Burying a greasy side chain is usually favorable, but stripping water from a charge is costly unless a partner replaces it. This site on a bacterial proteophosphoglycan poses both problems at once: its loops mix arginines and aspartates with prolines and a phenylalanine.

The target sequence is MADRRRGTGPTGGSERPPPKGCINSGDLAIHIDRNGTWYHDGSPIRRKELVCVFASALSADREDRLRLVTPAEMGRFRVEDAPFIAVELIATELGRDQVSSFRIDVDEIVTSDPFHPIHVAMWPPTDESVPYVTVRPRIGARIARSVYYELVRRGVEETHGNKKVCGAWSAGTFFPIGRIT

The starting antibody Fv is VH: DVQLQESGPSLVKPSQTLSLTCSVTGDSVTRDVWSWIRKFPGNRLEYMGYVNYEGTTQYNPSLKSRISITRDTSKNQYYLDLNSVTTEDTATYYCANGPFHYWGQGTLVTVSA VL: DIVLTQSPATLSVTPGNSVSLSCRASQSVSNLLHWYQQKSHESPRLLIKAANTRASGIPSRFSGSGSGTDFTLSINSVETEDFGMYFCQQLFNDHFTFGGGTKLEIK

In silico complex, binder last:
């Protein structure tokens, strides 16, 4: 796993001032657990429509911390792993022509391509390898285990350089992935 | 929020290298995938290639022997170099982010003796 | 390589009328097709993502349909600011090929 620089380059400018009347609340009382459940003040938000509205206003700050920015309020979230979970794989075609799309738990569909890569990263608390798909710049979805197993079953071995790599094609791009042990 | 601006020469002689700069403001060049696209006279658009989050590039096969896309994270810029140009490379050149939501204004480059 | 054929090449319309623009792919591109508008002296603007999803800020008079090889951009009640070029682009592979464009002009 290569060390990825986080917001260390020049930003090309400072953060924009908030909209007029927008209150910066600092850390919001919102928390997203590892299963993708959203909480406000410790109580789960059960209305999916409300979660979807919050999800549409997500962005990442310069240090990759998630935040909500609306005309009235801005603030940061606590997120245990990723703000979204990919809960369904929708794959068409085979081999190099395969197109792999994911439904995330707010019903957005993301097709993996060079702009929405699949990648595997270490989850520090358990040191397990965890697969992710990019939904928006610096905002990802953890791929649910059953969905990942399905993706791996559709995977192939390719030679890149002088090494064999297991991965899956999507939209003309090869994404390295692991195998079910 | 994100703004892109192309800069570079408007006139290049045949056989020279066309070099363009895209300046990015409002986001870090390391936080997205960044592309070059060109529009020929007659309104034909051609995707040229990109540089991704990690600095790895992918190029249109028709240009692969002549094109180079690089970036400078300290200046928050990325670049296009197109070698051995001919008059057929006369076009308006655009920089854009990977999902194509943000585009620069475009810069016309004429290749002429 | 995937070829996208747009028709008609030029479409003349009186403001207030509705139009449909066609994009045909030489092979299936699933639903991975975008539509762009480009006005004179401006950059392309993304209108429709993935065949049928409007991009942020795009008026509801624009809509897209189709999948596989045949795609349509519809503009209901054309406004004067809608005149210009329209392009389709496939995202099925990393060549990201564009169509030749349709010019929408005032009748």

Every structure and outcome here is computed rather than measured. Numbering runs sequentially along each chain. Each candidate is built on the template, the best design so far.

Initially, heavy Val33, Pro99 and Phe100 and light Phe96 gather around the target's Phe115, while heavy Arg31 pairs with its Asp64.

Relative to the starting template, heavy Asp27Trp with heavy Glu54Arg is predicted to bind worse. Asp27, in CDR-H1, had no steady contact, and Glu54, in CDR-H2, only grazed the target's Arg4. The candidate has no reliable placement, so contacts cannot explain the loss.

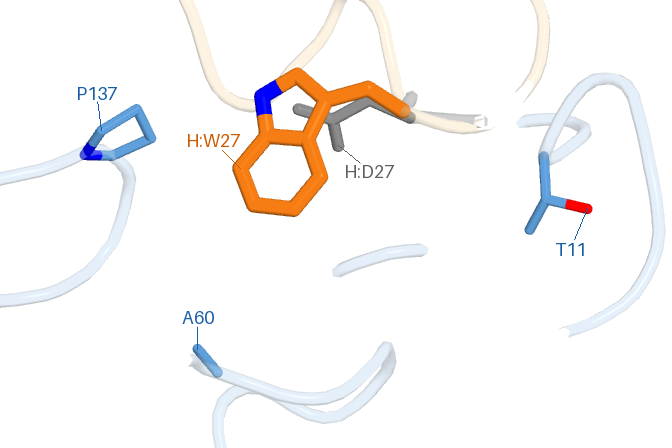
Heavy Asp27Trp overlaid on the earlier pose near target Thr11, Ala60 and Pro137, with the old side chain gray, the new orange and the target blue. The close-ups each come from a single predicted structure, whose polar contacts are dashed; a bond that most other predictions lack is treated as absent in the text.

With light Phe92Leu and Asn93Gly, the modelled interface is plausibly more stable. In CDR-L3, position 92 moves from the target's Asp97 and Val99 to its Ala171, and Gly93 forms a backbone-to-backbone hydrogen bond with that alanine, which Asn93 only brushed. The loop may settle closer, though neither mutation can be credited alone. This becomes the template.

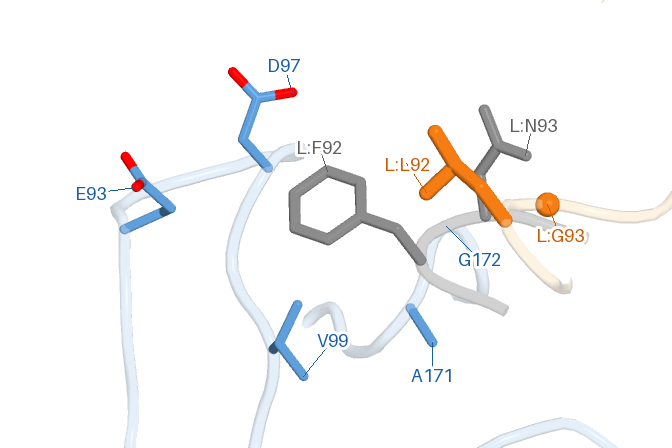
Light Phe92Leu and Asn93Gly with target Asp97, Val99, Ala171 and Gly172.

For heavy Gly26Asn, heavy Gly98Arg and light Leu32Arg, the predicted verdict is a badly impaired binder. Gly26 skimmed the target's Glu15 and Arg62, Gly98 skimmed its Phe115, and Leu32 lay against its Val99 and Ala171. No convincing pose emerges, perhaps because long, charged arginines suit neither nonpolar spot.

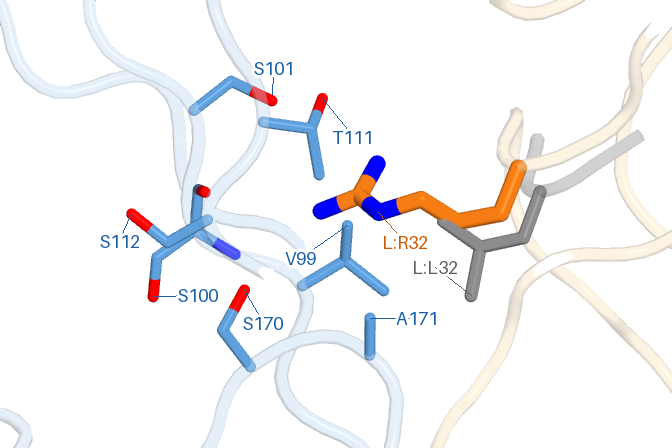
Light Leu32Arg overlaid on the earlier pose near target Val99, Thr111 and Ala171.

Once heavy Thr30Asp and light Leu32Met are in place, the binder is expected to hold the target more loosely. Position 30 has no steady contact either way. Met32, in CDR-L1, keeps the target's Ala171 but trades its Val99 for Thr111, and heavy Asp32 loses target Pro137. The template stays.

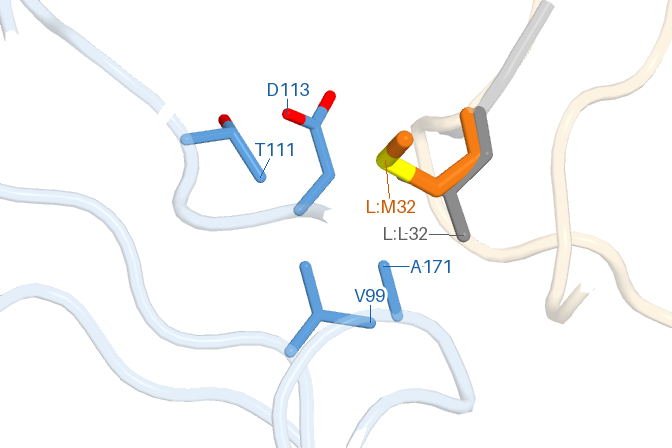
Light Leu32Met with target Val99, Thr111 and Ala171.

With heavy Asp27Glu, Tyr53Phe and Gly98Arg, predicted affinity falls sharply. In the template, Asp27 forms a salt bridge with the target's Arg138 and Tyr53 rests on its Pro10. The candidate cannot be placed reliably. Gly98Arg has again accompanied a large loss, hinting at little room near target Phe115.

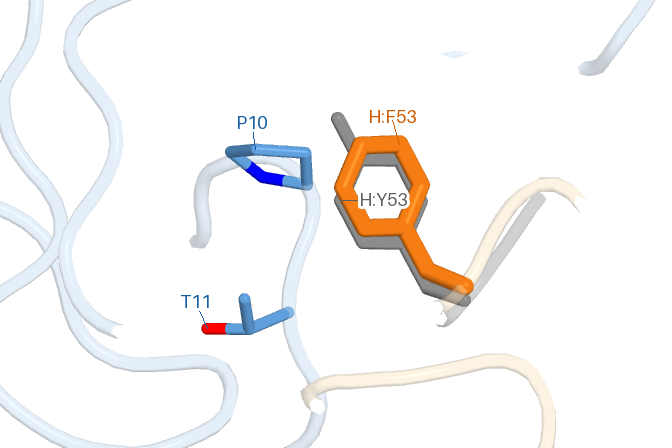
Heavy Tyr53Phe overlaid on the earlier pose near target Pro10 and Thr11.

Compared with the template, the candidate with heavy Gly26Met, Val33Trp and Tyr53Phe is computed to bind far worse. Val33 sat against the target's Phe115, where tryptophan might be too bulky. But the changes at Gly26 and Tyr53 could also be responsible, and there is no trustworthy pose to separate them.

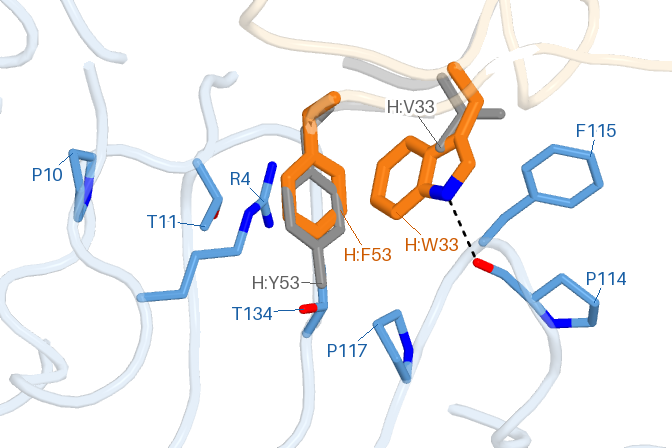
Heavy Val33Trp and Tyr53Phe with target Pro10, Pro114, Phe115 and Pro117.

After heavy Thr30Asp, light Leu32Met and light Leu92Trp, the interface is predicted to be more stable. The pose shifts, and heavy Pro99 loosens from target Phe115. Asp30 still has no steady partner, and Met32 keeps target Ala171. Leu92 leaned only on that alanine, whereas Trp92 spreads across the target's Asp97, Val99, Ala171 and Gly172. The other two mutations lost ground as a pair, so tryptophan makes the difference, presumably by covering more surface. All three enter the template.

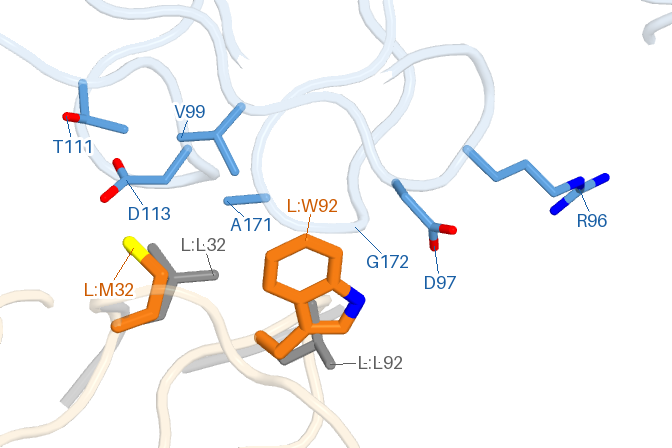
Light Leu92Trp and Leu32Met with target Asp97, Val99, Ala171 and Gly172.

Heavy Tyr53Arg with Pro99Ser yields a much poorer binder in the prediction. Tyr53 lay on the target's Pro117, and Pro99 grazed its Phe115. No dependable pose remains. Losing a ring against proline could hurt, as could making CDR-H3 more flexible.

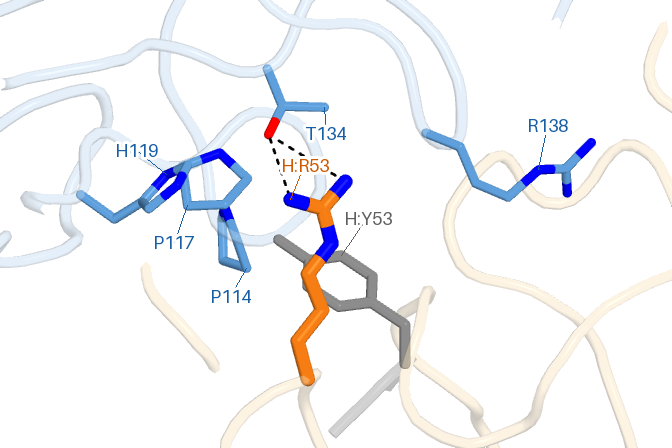
Heavy Tyr53Arg with target Pro114, Pro117 and Arg138.

Given heavy Arg31Ser, heavy Tyr53Leu and light Trp92Leu, the binder is expected to grip far more loosely. These remove the side chains that paired with the target's Asp64, rested on its Pro117 and covered its Val99 patch. The new pose is uncertain, but the earlier comparison makes losing tryptophan a likely contributor.

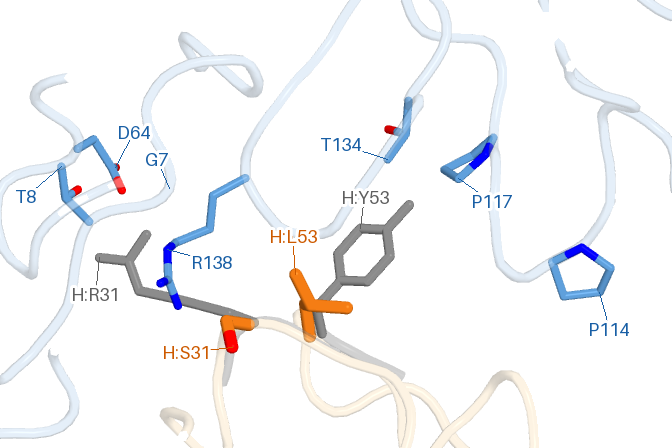
Heavy Arg31Ser and Tyr53Leu overlaid on the earlier pose near target Asp64, Pro117 and Arg138.

With heavy Asp32Glu and Tyr50Arg, affinity is expected to decrease. Position 32 brushes the target's Pro137 either way. In a shifted pose, Arg50 presses more closely on target Pro114 than tyrosine did, but gains no salt bridge. An unpaired charge there may cost more than the contact earns.

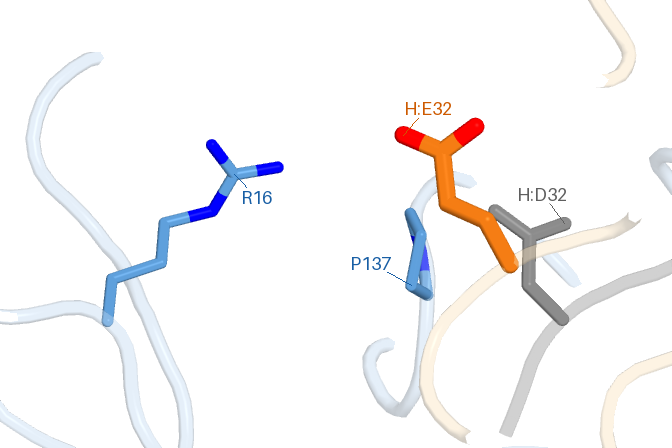
Heavy Asp32Glu with target Arg16 and Pro137.

Relative to the template, the candidate with heavy Arg31Ser, Val33Tyr and Gln58Asn is predicted to bind better. Tyr33 keeps valine's contact with the target's Phe115, while also lying against Pro114 and hydrogen bonding to its backbone, a good use of a ring with a hydroxyl. Ser31 gives up the salt bridge to target Asp64, but removes a positive charge beside target Arg138. Position 58 has no steady contact.

As the pose shifts, heavy Asp30 replaces Asp27 as Arg138's partner, heavy Tyr50 takes over from Phe100 at Phe115, and heavy Tyr53 leaves target Pro117. The credit cannot be divided, and the whole set joins the template.

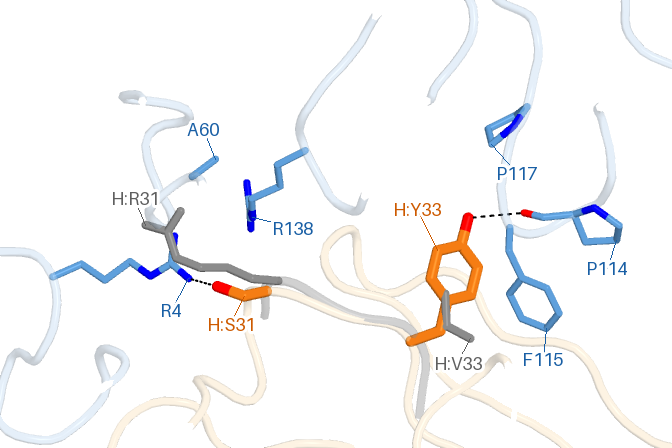
Heavy Arg31Ser and Val33Tyr with target Pro114, Phe115 and Arg138, the old binder overlaid on the new pose.

After light Thr53Glu and Asp94Gln, the modelled interface is about as stable as before. Position 53, in CDR-L2, has no steady contact in either form. Gln94 skims the target's Pro114, as aspartate did, and now Thr173 too. Such glancing contacts seem to matter little, and the template is unchanged.

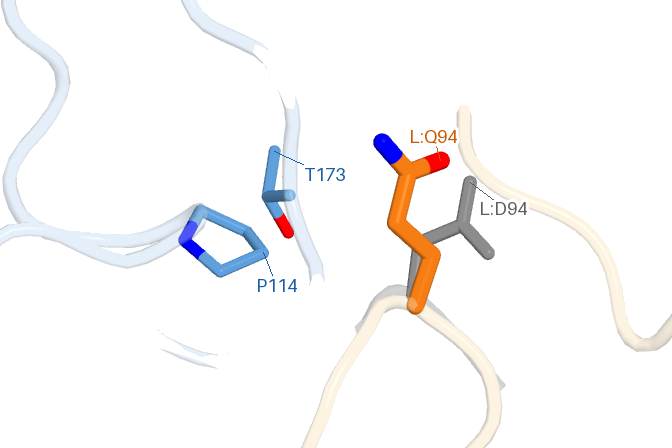
Light Asp94Gln with target Pro114 and Thr173.

For heavy Asp30Gly, heavy Ser31Ala and light Leu91Ile, the computed verdict is a severely impaired binder. Asp30 bridged the target's Arg62 and Arg138, whereas glycine merely grazes its Thr11. The pose shifts, and Ala31 settles against Arg138 as heavy Tyr53 leaves it and target Pro137. Position 91 stays marginal. The lost charge pairing is the likeliest cause.

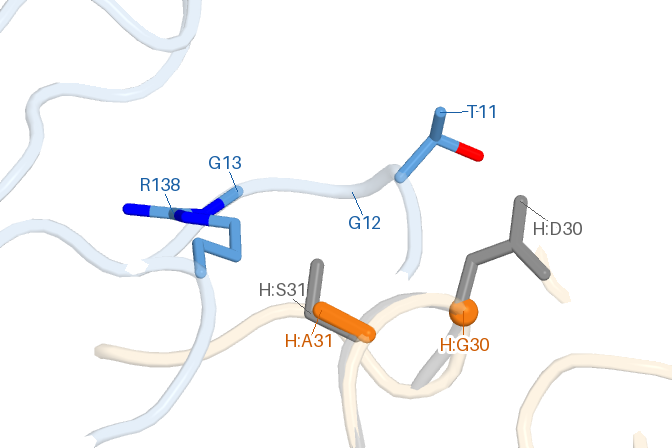
Heavy Asp30Gly and Ser31Ala with target Thr11 and Arg138, the old binder overlaid on the new pose.

Carrying heavy Tyr53Phe and light Phe96Tyr, the binder is predicted to bind more loosely. Position 96 stays on the target's Phe115, but position 53 abandons its Pro137 and Arg138 for Pro10. Fresh contacts elsewhere, including heavy Phe100 on Phe115, do not compensate. The hydroxyl may help position Tyr53, although the one added at 96 could also be unwelcome.

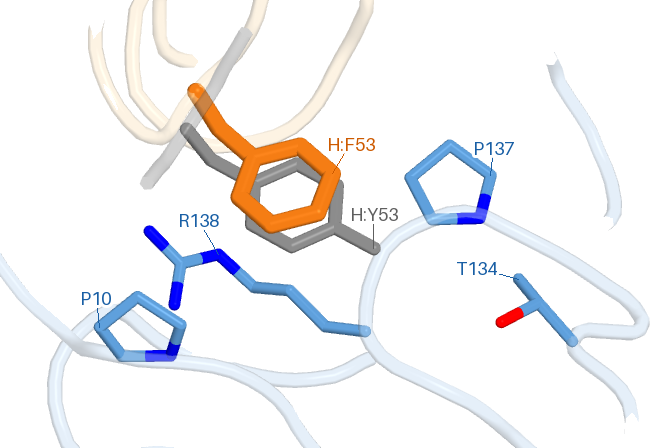
Heavy Tyr53Phe with target Pro10, Pro137 and Arg138.

With heavy Asp27Gln, heavy Ser28Leu and light Gly93Ser, expected affinity drops steeply. Gln27 loses a salt bridge to the target's Arg16. Leu28 trades a hydrogen bond to the backbone of target Ser14 for contact with Gly13 and Arg62, and heavy Asp30 loses its salt bridge to target Arg138. Ser93 preserves the bond to target Ala171, so the damage probably lies in CDR-H1.

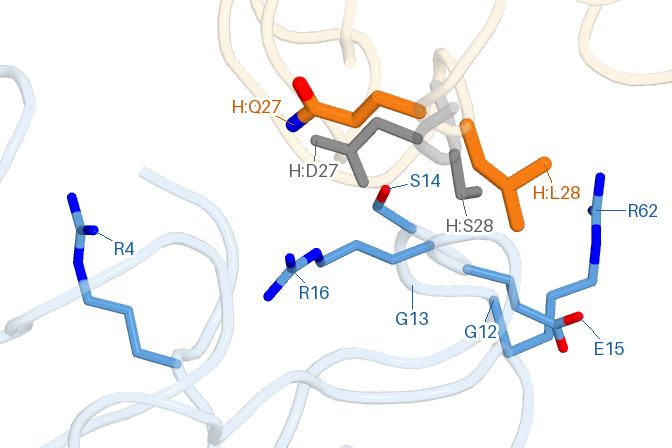
Heavy Ser28Leu and Asp27Gln with target Gly13, Ser14, Arg16 and Arg62.

The best design carries heavy Thr30Asp, Arg31Ser, Val33Tyr and Gln58Asn, plus light Leu32Met, Phe92Trp and Asn93Gly. It is predicted to bind far better than the start, with moderate confidence in its interface.

Its sequence is VH: DVQLQESGPSLVKPSQTLSLTCSVTGDSVDSDYWSWIRKFPGNRLEYMGYVNYEGTTNYNPSLKSRISITRDTSKNQYYLDLNSVTTEDTATYYCANGPFHYWGQGTLVTVSA VL: DIVLTQSPATLSVTPGNSVSLSCRASQSVSNMLHWYQQKSHESPRLLIKAANTRASGIPSRFSGSGSGTDFTLSINSVETEDFGMYFCQQLWGDHFTFGGGTKLEIK

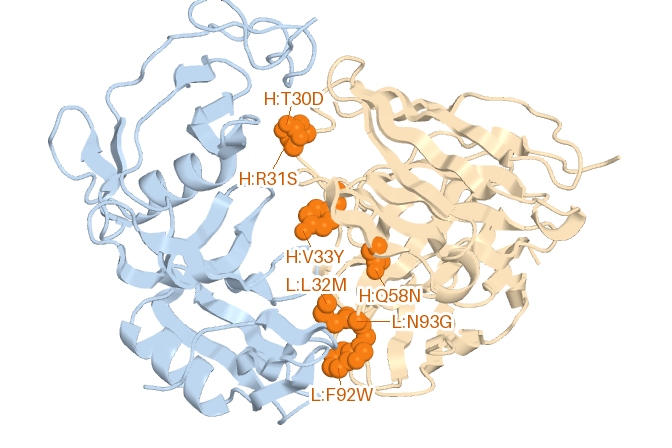
The final complex, target pale blue and binder pale orange, with side chains that differ from the start as orange spheres.

The predictions favor an acidic, polar CDR-H1, with heavy Asp27 facing the target's Arg16, Asp30 between its Arg62 and Arg138, and Ser28 bonding to its Ser14 backbone. They favor aromatic rings elsewhere: heavy Tyr33, heavy Tyr50 and light Phe96 around target Phe115, heavy Tyr53 against target Pro137 and Arg138, and light Trp92 over the target's Val99 and Ala171, with the light 93 backbone bonding to that alanine.

Since mutations came in groups, the warnings are tentative. The predictions disfavor neutralizing those aspartates, replacing heavy Tyr53, shrinking light Trp92, and putting arginine against nonpolar patches at heavy 50, heavy 98 or light 32.